# Supplementary Note: Single-Residue Swaps in a Minibinder Against a DUF4258 Domain-Containing Protein

The target was a DUF4258 domain-containing protein from Aquificae, and the sequence used may be one domain of it.

Target sequence: MSYNSCELSNHFWLKWEERKKFMLKKGITPETIKKFALNPDIVLPDDVYPSRAWHIKRISGRCLKIVVEPSGDKLIVITAYFDRTLKRKGLCG

The binder was a minibinder of 93 residues, built largely from helices.

Starting design: DEEDVEEFFEKPGTKELIEFLEERGDYGQVQDFADLILKKLKKNKRSKEAKKLEKVKKKLVDADNNGDDAAGDKYQAKLIKELKKLIKLLKKQ

Structure prediction before any mutation:
Amino acid sequence: MSYNSCELSNHFWLKWEERKKFMLKKGITPETIKKFALNPDIVLPDDVYPSRAWHIKRISGRCLKIVVEPSGDKLIVITAYFDRTLKRKGLCG
Amino acid sequence: DEEDVEEFFEKPGTKELIEFLEERGDYGQVQDFADLILKKLKKNKRSKEAKKLEKVKKKLVDADNNGDDAAGDKYQAKLIKELKKLIKLLKKQ
Repeated sequence: MSYNSCELSNHFWLKWEERKKFMLKKGITPETIKKFALNPDIVLPDDVYPSRAWHIKRISGRCLKIVVEPSGDKLIVITAYFDRTLKRKGLCG
Repeated sequence: DEEDVEEFFEKPGTKELIEFLEERGDYGQVQDFADLILKKLKKNKRSKEAKKLEKVKKKLVDADNNGDDAAGDKYQAKLIKELKKLIKLLKKQ
């Protein structure tokens, strides 16, 4: 089932302040993250929280990992960051 | 989200938490766990340990914001090492 909308959680906004410098340099905004959450390149299960998933977008040889949790027909973005482990595993392009 | 991470810390024993850190290496999950540990250190007035953890976390955040993957990998590994020590301290090891 596809999701109709996407929301950014309070946790996302707290972490955004630490991460926004590199994100903005790469042209990634909170609105871009919502769009990528709804249209990922790869979906993997979260290995800690079973109700969550990793929606991954490949961007210039990096993996933007967007941690999401479904809530009805919405996706809730918990956090987003560039994951270097996925890059080392060769999943980022 | 903080409640989820606190529950994750309280249920498993020291060995299981160390295995989590060794197997997962994922920046975002380890950073959220580090934020919880930092909160617990400050609540328990362990300011020396809190300052040391804060310094490593800041270097990791700075590396990520500069797109410096080598420094990021270095400080993520150092963060994991510090967290293992602090888990033993906080779990009365």

In the starting model, the binder lay across a strongly basic face of the target. Its helix 3 faced the target's first helix, where Gln31 hydrogen-bonded to Glu18 and Arg19, and Asp32 and Asp35 formed salt bridges with Lys15. Helix 4 followed the same target helix, with Asn65 hydrogen-bonding to the backbone of Glu18 and Phe22. Helix 5 carried acidic residues to the target's Arg62, Arg84, Lys87 and Arg88. At the other edge, the binder's N-terminal segment and helix 2 met the target loop around Asp47, Val48 and Tyr49.

Every structure and every change in binding described here came from computation, and none was checked by experiment. Each mutant was compared with the reference, meaning the best design up to that point.

## 1. D4A

The first swap replaced an acid in the binder's N-terminal loop with alanine. Asp4 had packed on the target's Tyr49 and formed a salt bridge with its Arg52. Predicted affinity was essentially unchanged, and the reference stayed in place. Ala4 made no steady contact with the target, and Asp1 lost its packing on the target's His11, while the binder's Tyr27 gained packing on Arg84. The salt bridge at this edge probably contributed little to the predicted binding.

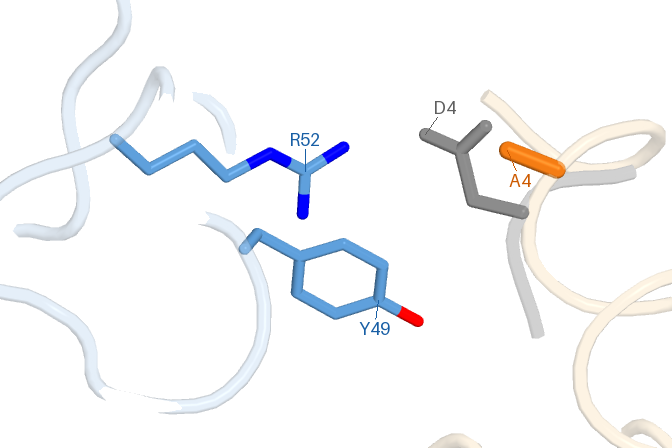
Close-up of D4A with the target's Tyr49 and Arg52; the old side chain is gray, the new one orange and the target's residues blue. Here and below, any dashes link polar atoms that lie close in one sampled model; the text goes by what most predictions agree on, which may be fewer bonds.

## 2. D26W

Asp26 sat in the loop leading into helix 3. It formed a salt bridge with the target's Lys65 and both hydrogen-bonded to and packed on Tyr81, although the target's like-charged Asp83 was close by. The swap put a large aromatic ring there. Predicted affinity fell sharply, so the reference was kept. The model did not settle on a trustworthy placement for this mutant, so its contacts cannot be read. Tryptophan carries no charge to pair with Lys65, which may be part of the reason.

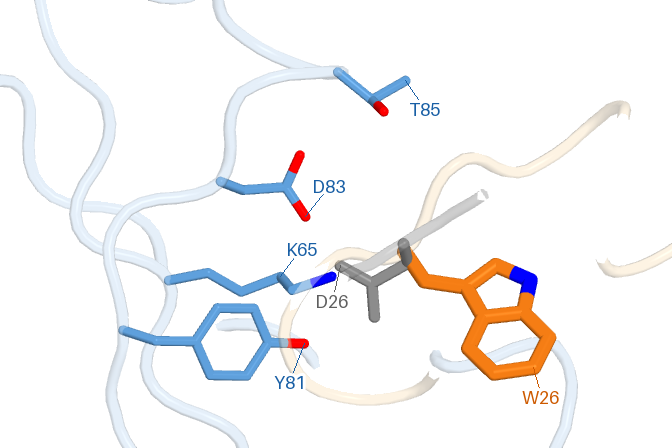
Close-up of D26W with the target's Lys65, Tyr81, Asp83 and Thr85.

## 3. D26Y

The same aspartate, with the same contacts to Lys65 and Tyr81, was next replaced by tyrosine, an aromatic residue with a polar hydroxyl. Predicted affinity fell, and the reference did not change. Tyr26 turned to other target residues, packing on Asp47, Val48 and Trp54 and hydrogen-bonding to the backbone of Asp47 and Val48. Contacts made by the binder's Asp1, Asp4 and Phe8 were lost. As with tryptophan, the likely cost was the missing negative charge beside Lys65, which the new contacts did not repay.

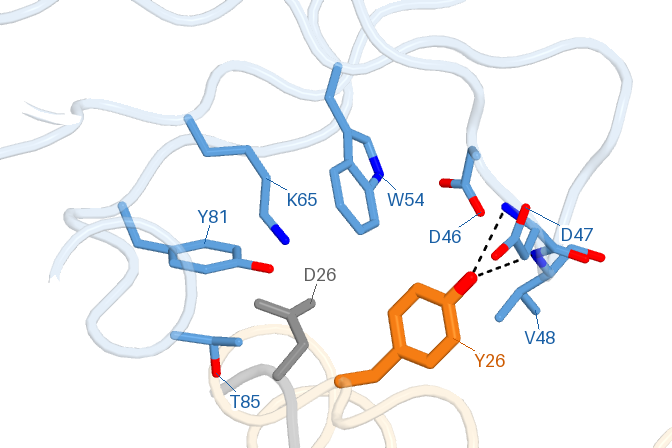
Close-up of D26Y with the target's Asp47, Val48, Trp54, Lys65 and Tyr81 among the residues drawn.

## 4. V61F

Val61, on helix 4, packed on the target's Glu18. The swap enlarged this side chain to phenylalanine. Predicted affinity fell, and the mutant was set aside. Phe61 packed on both Glu18 and Arg19, but the whole binder shifted on the target. Asp64 gained a backbone hydrogen bond to Arg62 and Asn65 packed on Phe22, whereas the N-terminal contacts of Asp1, Asp4 and Phe8 were weakened or lost. The larger ring may have been too bulky for the original placement.

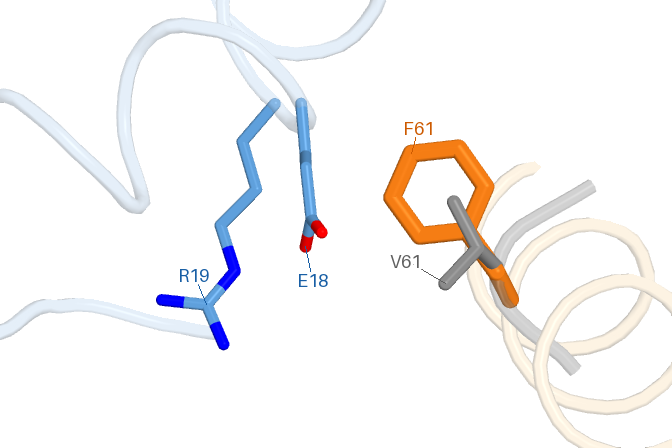
Close-up of V61F with the target's Glu18 and Arg19.

## 5. G28L

Gly28, near the start of helix 3, came only marginally close to the target's Arg19 and Tyr81. The swap gave it a greasy, branched side chain. Predicted affinity fell, leaving the reference as it was. Leu28 did pack on the target's Thr79 and Tyr81. Elsewhere, however, Arg24 lost its hydrogen bond to the backbone of Asp47, Asp32 lost its hydrogen bond to His11, and Asn65 no longer packed on Lys21. A plausible reading is that the added bulk disturbed the polar contacts around it.

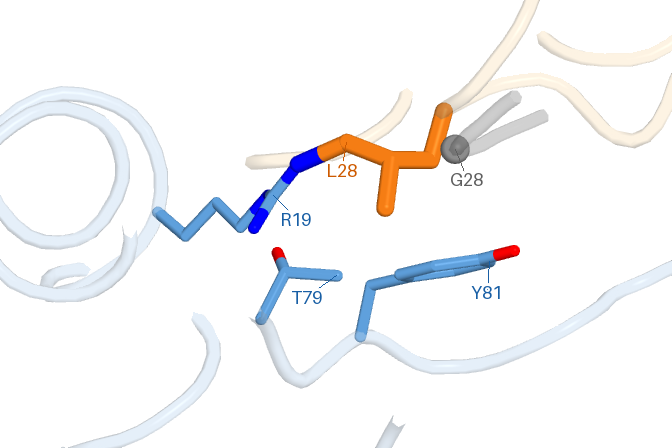
Close-up of G28L with the target's Arg19, Thr79 and Tyr81.

## 6. D1N

At the binder's first residue, Asp1 packed on the target's His11. The swap to asparagine kept nearly the same size but removed the negative charge. Predicted affinity was about level with the reference, which was retained. Asn1 held no steady contact. Nearby, Phe8 moved its packing from Val48 to Tyr49, and Asp4 lost its salt bridge with Arg52. The charge at this chain end therefore appeared to matter little.

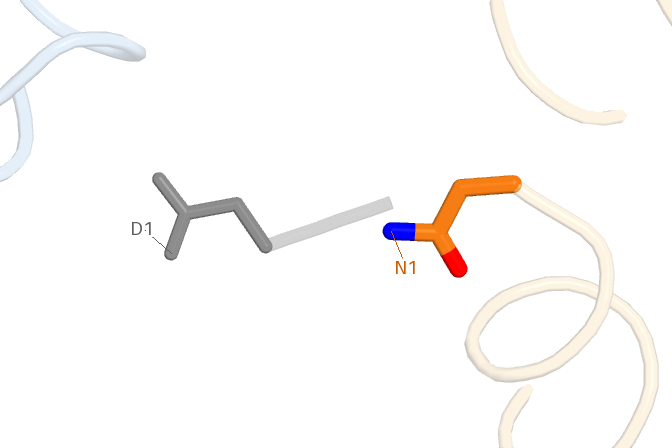
Close-up of D1N, with the old binder laid onto the new pose; no target residue lies close enough to be drawn.

## 7. D69S

Asp69, on helix 5, formed salt bridges with the target's Arg62 and Lys87 and packed on Arg84. The swap introduced serine, which is smaller and uncharged. Predicted affinity dropped steeply, and the reference stood. No reliable placement emerged for the mutant, so there were no new contacts to interpret. The loss of a negative charge among three basic target residues is the likeliest explanation.

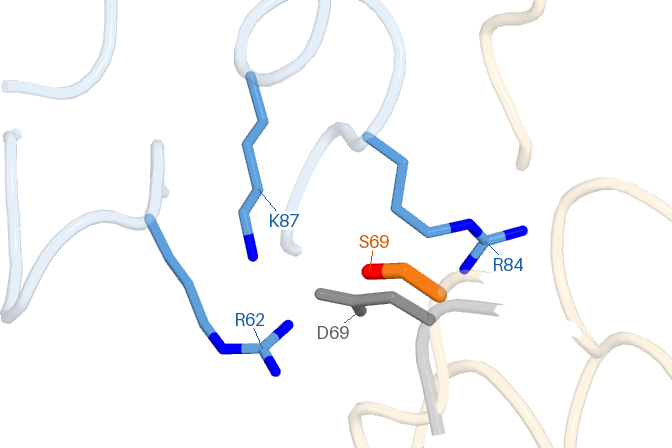
Close-up of D69S, laid onto the earlier design's pose, with the target's Arg62, Arg84 and Lys87.

## 8. R24H

Arg24, on helix 2, used its side chain to hydrogen-bond to the backbone of the target's Asp47. The swap replaced this long, positively charged side chain with the shorter ring of histidine. Predicted affinity rose, and R24H became the new reference. His24 hydrogen-bonded to Asp47 itself and also packed on it, while the binder's Tyr27 gained packing on Arg19. Contacts from Asp1 and Asp4 disappeared. Histidine's compact, polar ring may have suited the acidic Asp47 better than arginine did.

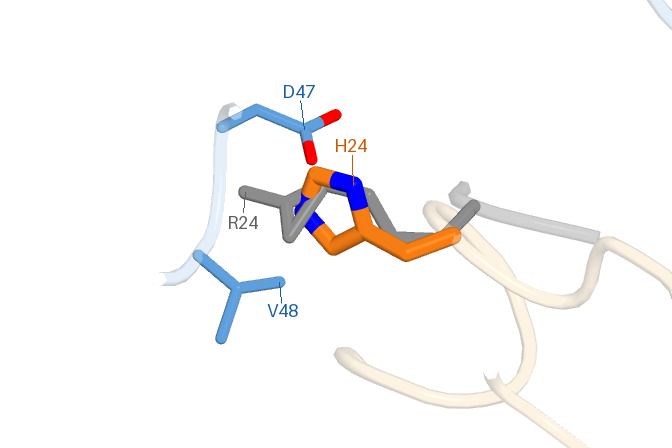
Close-up of R24H with the target's Asp47 and Val48.

## 9. D32K

Asp32, on helix 3, hydrogen-bonded to the target's His11 and formed a salt bridge with Lys15. The swap to lysine reversed its charge. Predicted affinity fell sharply, and the R24H reference was kept. Lys32 lost both partners and ended up near the target's Arg52, which carries the same charge. The binder's Gln29 gained packing on Val48, but Asp26 and Tyr27 each lost packing. Repulsion between like charges, in place of attraction, probably drove the fall.

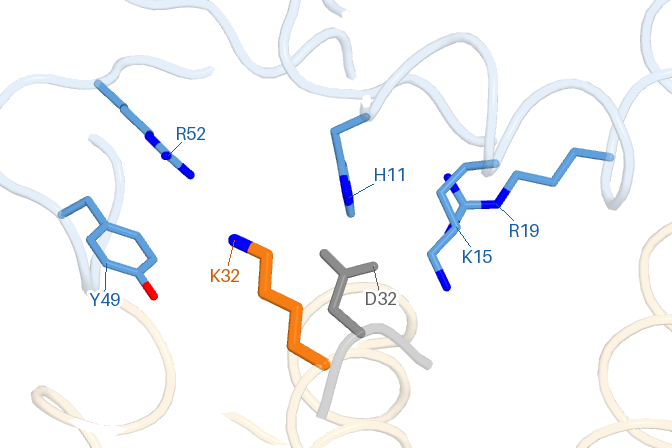
Close-up of D32K with the target's His11, Lys15, Arg19, Tyr49 and Arg52.

## 10. Q76I

Gln76, on helix 5, hydrogen-bonded to the target's Arg84. The swap substituted isoleucine, a purely hydrophobic side chain. Predicted affinity fell sharply, so the mutant was not carried forward. Ile76 made no steady contact, and the nearby backbone hydrogen bond from Gly72 to Arg84 was lost as well. New salt bridges from Asp4 to Arg52 and from Asp69 to Arg84 did not compensate. Isoleucine's side chain cannot hydrogen-bond to Arg84, which fits the result.

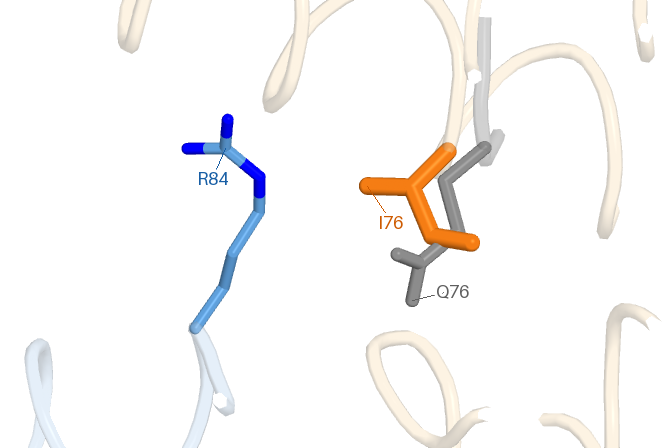
Close-up of Q76I with the target's Arg84.

## 11. Q76H

The same glutamine, again hydrogen-bonded to the target's Arg84, was replaced by histidine, which is polar but has a different shape. Predicted affinity once more fell sharply, and the reference remained. The model gave no dependable position for the complex, so the contacts cannot explain the loss. Polarity alone was evidently not enough here; glutamine's particular size and shape may also have mattered.

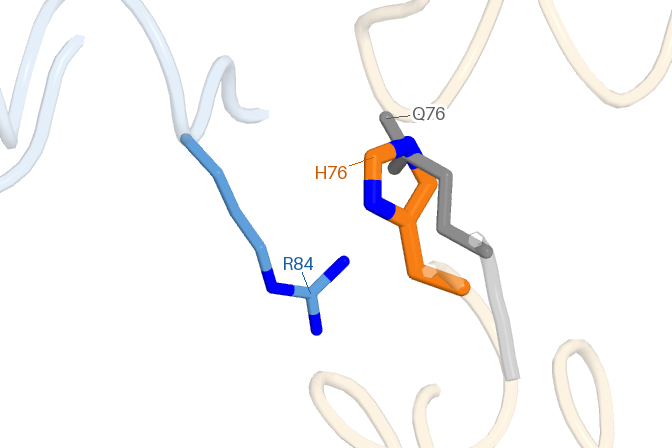
Close-up of Q76H with the target's Arg84.

## 12. N65Y

Asn65, on helix 4, was deeply engaged with the target. Its side chain hydrogen-bonded to the backbone of Glu18, Lys21 and Phe22, and it packed on Lys21. The swap brought in the larger, aromatic tyrosine. Predicted affinity fell sharply, and the reference was unchanged. Tyr65 packed on Lys21 and Phe22, but the hydrogen bonds to the target backbone were gone. Packing by the ring probably could not replace them.

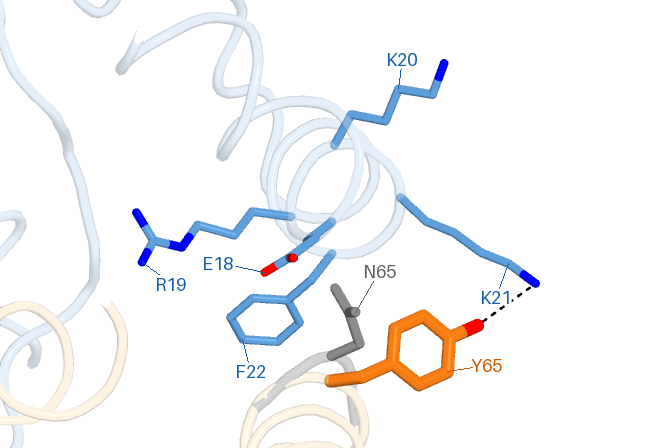
Close-up of N65Y with the target's Glu18, Arg19, Lys20, Lys21 and Phe22.

## 13. D1T

In the R24H reference, Asp1 no longer held a steady contact with the target. The swap placed threonine, small and uncharged, at this chain end. Predicted affinity fell, and the mutant was dropped. Thr1 touched nothing steadily either, and the only recorded loss was Phe8's packing on the target's Val48. These contacts do not account for the result, particularly since asparagine had been tolerated here in the starting design.

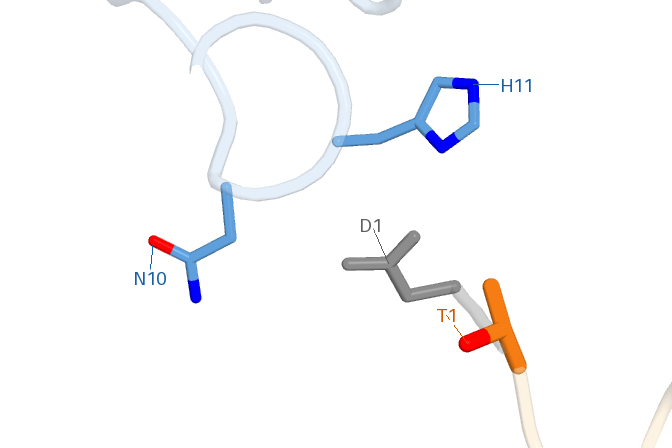
Close-up of D1T with the target's Asn10 and His11.

## 14. F8E

Phe8, on helix 1, packed on the target's Val48. The swap exchanged its hydrophobic ring for a negatively charged glutamate. Predicted affinity fell, and the reference held. The binder shifted, leaving Glu8 against His11 and Tyr49. Phe20 gained packing on Asp47, but Tyr27 and Gln31 lost their contacts with Arg19. A charged side chain is a poor substitute for an aromatic one beside valine, which may have contributed to the shift.

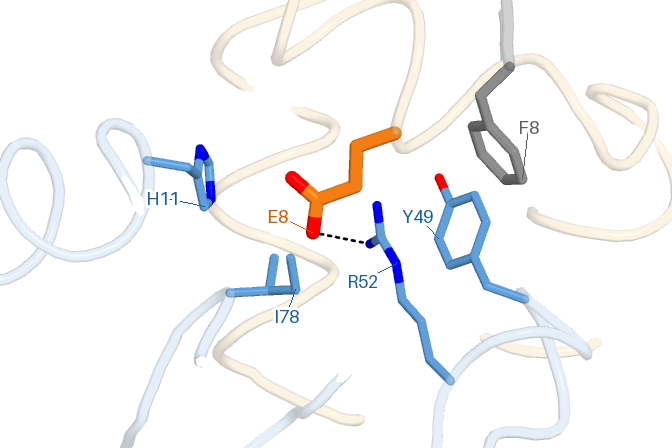
Close-up of F8E, with the old binder laid onto the new pose, and the target's His11, Tyr49, Arg52 and Ile78.

## 15. G67W

Gly67, in the loop before helix 5, made a backbone hydrogen bond to the target's Arg62. The swap added the largest natural side chain. Predicted affinity fell, and the mutant was not adopted. Trp67 kept the backbone hydrogen bond and packed broadly on Phe22, Lys26, Ser60, Arg62 and Phe82. In exchange, Phe8 and Tyr27 lost packing, and Asn65 moved from Lys21 to Phe22. The new contacts alone would not suggest a loss; disturbance of neighboring residues by the bulky ring is one possibility.

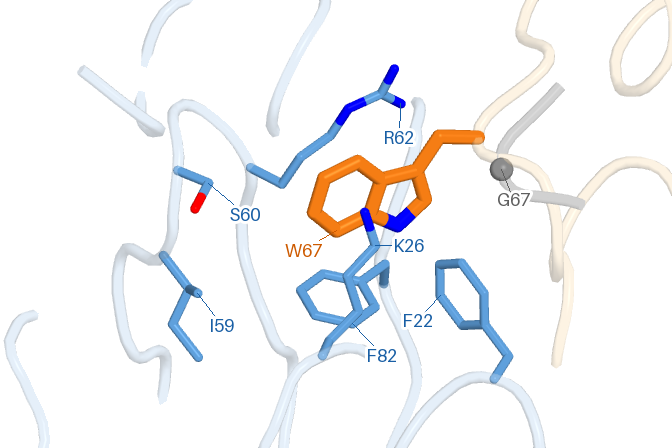
Close-up of G67W with the target's Phe22, Lys26, Ser60, Arg62 and Phe82 among the residues drawn.

## 16. G28S

Gly28 was revisited, still only grazing the target's Arg19 and Tyr81. This swap added serine, the smallest polar side chain. Predicted affinity fell sharply, and the reference stayed. Ser28 packed on Tyr81 and made a backbone hydrogen bond to it, and His24 packed on Val48. Phe8, Tyr27 and Asn65 each lost packing elsewhere. The local gains do not explain so large a fall, though together with the leucine result they hint that there was little room for any side chain.

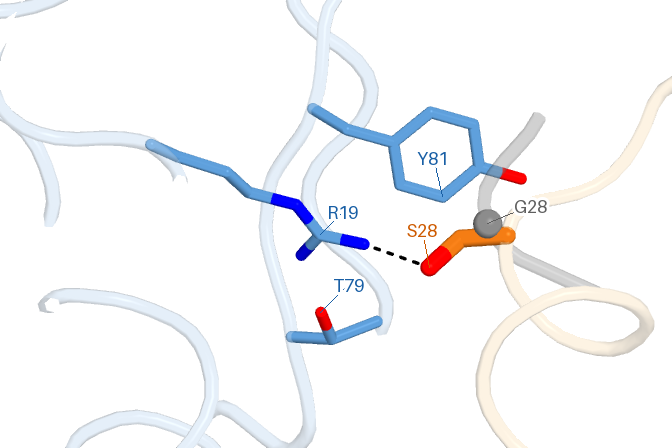
Close-up of G28S with the target's Arg19, Thr79 and Tyr81.

## 17. D64Y

Asp64, on helix 4, had shown a salt bridge with the target's Arg84 in the starting model, but in the R24H reference it made only slight contact with Arg19, Phe22 and Arg84. The swap replaced the acid with tyrosine. Predicted affinity rose, and the R24H/D64Y design became the reference. Tyr64 packed on Arg19, Phe22, Tyr81 and Phe82, and its side chain hydrogen-bonded to the backbone of Phe82. Phe8 lost its packing on Val48. An aromatic ring probably suited this largely aromatic patch better than a small acid.

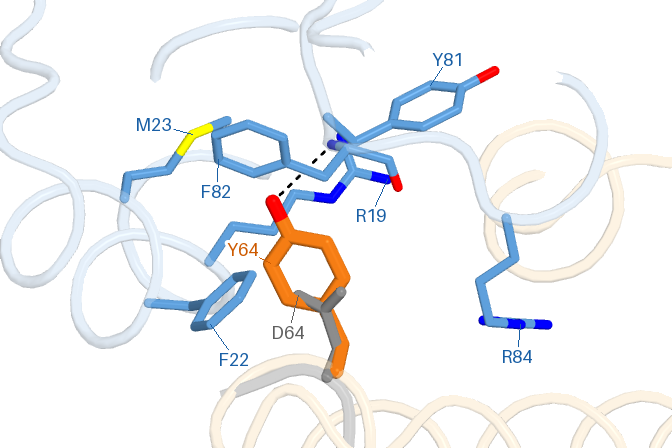
Close-up of D64Y with the target's Arg19, Phe22, Tyr81, Phe82 and Arg84 among the residues drawn.

## 18. D69T

Asp69 still bridged the target's Arg62 and Lys87 and packed on Arg84. The swap tested threonine, which is uncharged but bulkier than serine. Predicted affinity fell, and the reference was retained. Thr69 kept the packing on Arg84 but lost both salt bridges, and Gly67's backbone hydrogen bond to Arg62 went too. As with serine, the missing negative charge is the simplest explanation.

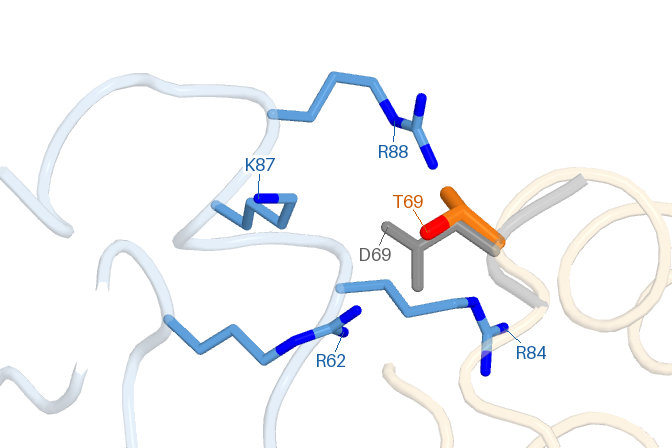
Close-up of D69T with the target's Arg62, Arg84, Lys87 and Arg88.

## 19. G72E

Gly72, on helix 5, made a backbone hydrogen bond to the target's Arg84. The swap added a long, acidic side chain. Predicted affinity fell, and the mutant was rejected. Glu72 packed on Arg84 and formed a salt bridge with it, and Asp26 gained packing on Asp83. However, the backbone hydrogen bond was lost, as was Gln76's hydrogen bond to the same arginine. The new charge pair probably did not make up for these losses.

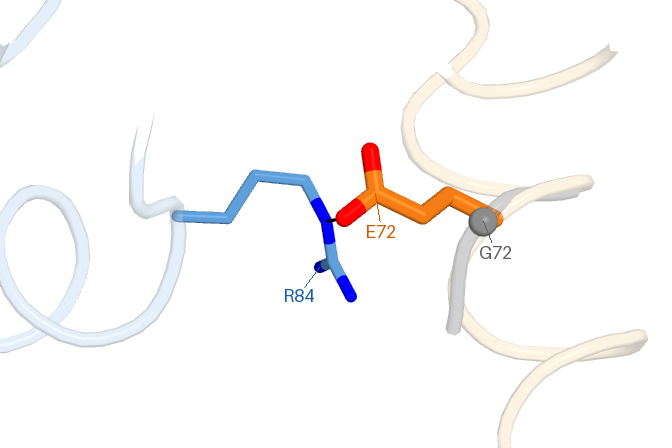
Close-up of G72E with the target's Arg84.

## Final design

The best design overall was the R24H/D64Y mutant, with predicted affinity far above that of the starting design.

Final design: DEEDVEEFFEKPGTKELIEFLEEHGDYGQVQDFADLILKKLKKNKRSKEAKKLEKVKKKLVDAYNNGDDAAGDKYQAKLIKELKKLIKLLKKQ

Its modelled interface was confident. Tyr64 kept its contacts with the target's aromatic patch, and the polar and acidic contacts of helices 3, 4 and 5 were largely preserved. His24 no longer showed a steady contact in this model, so the reason for its earlier benefit remains uncertain.

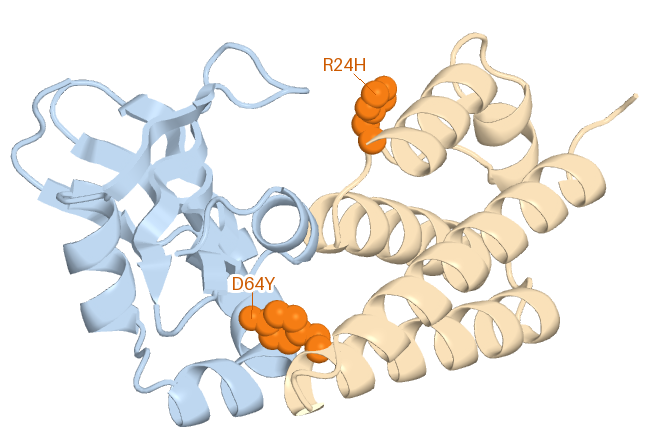
The whole final complex, with the target in pale blue, the binder in pale orange and the side chains that differ from the start as orange spheres.

## What this target wants from a binder

The predictions favored a binder that answers the target's basic surface with well-placed acids. Aspartate was preferred at position 69, beside Arg62, Arg84 and Lys87, where both uncharged replacements lowered predicted affinity. It was also preferred at 26, beside Lys65 and Tyr81, where neither aromatic replacement served, and at 32, near His11 and Lys15, where lysine did badly.

Precise polar contacts seemed just as important. Asn65 was favored for reaching the backbone of the target's first helix, and Gln76 for meeting Arg84; neither isoleucine nor histidine replaced it.

Aromatic bulk was favored at position 64, against Phe22, Tyr81 and Phe82, but not everywhere. Larger side chains lowered predicted affinity at 61 and 67, and the glycines at 28 and 72 were also best left alone. Histidine was favored over arginine at 24, near Asp47, though its contact did not persist.

The N-terminal segment carried less of the interface. Alanine at 4 and asparagine at 1 changed little, yet threonine at 1 and glutamate at 8 lowered predicted affinity, so it was not wholly indifferent. The broader lesson is to avoid removing or reversing acids that face basic residues, and to avoid judging a swap by its new contacts alone: several mutants gained contacts and still fell in predicted affinity.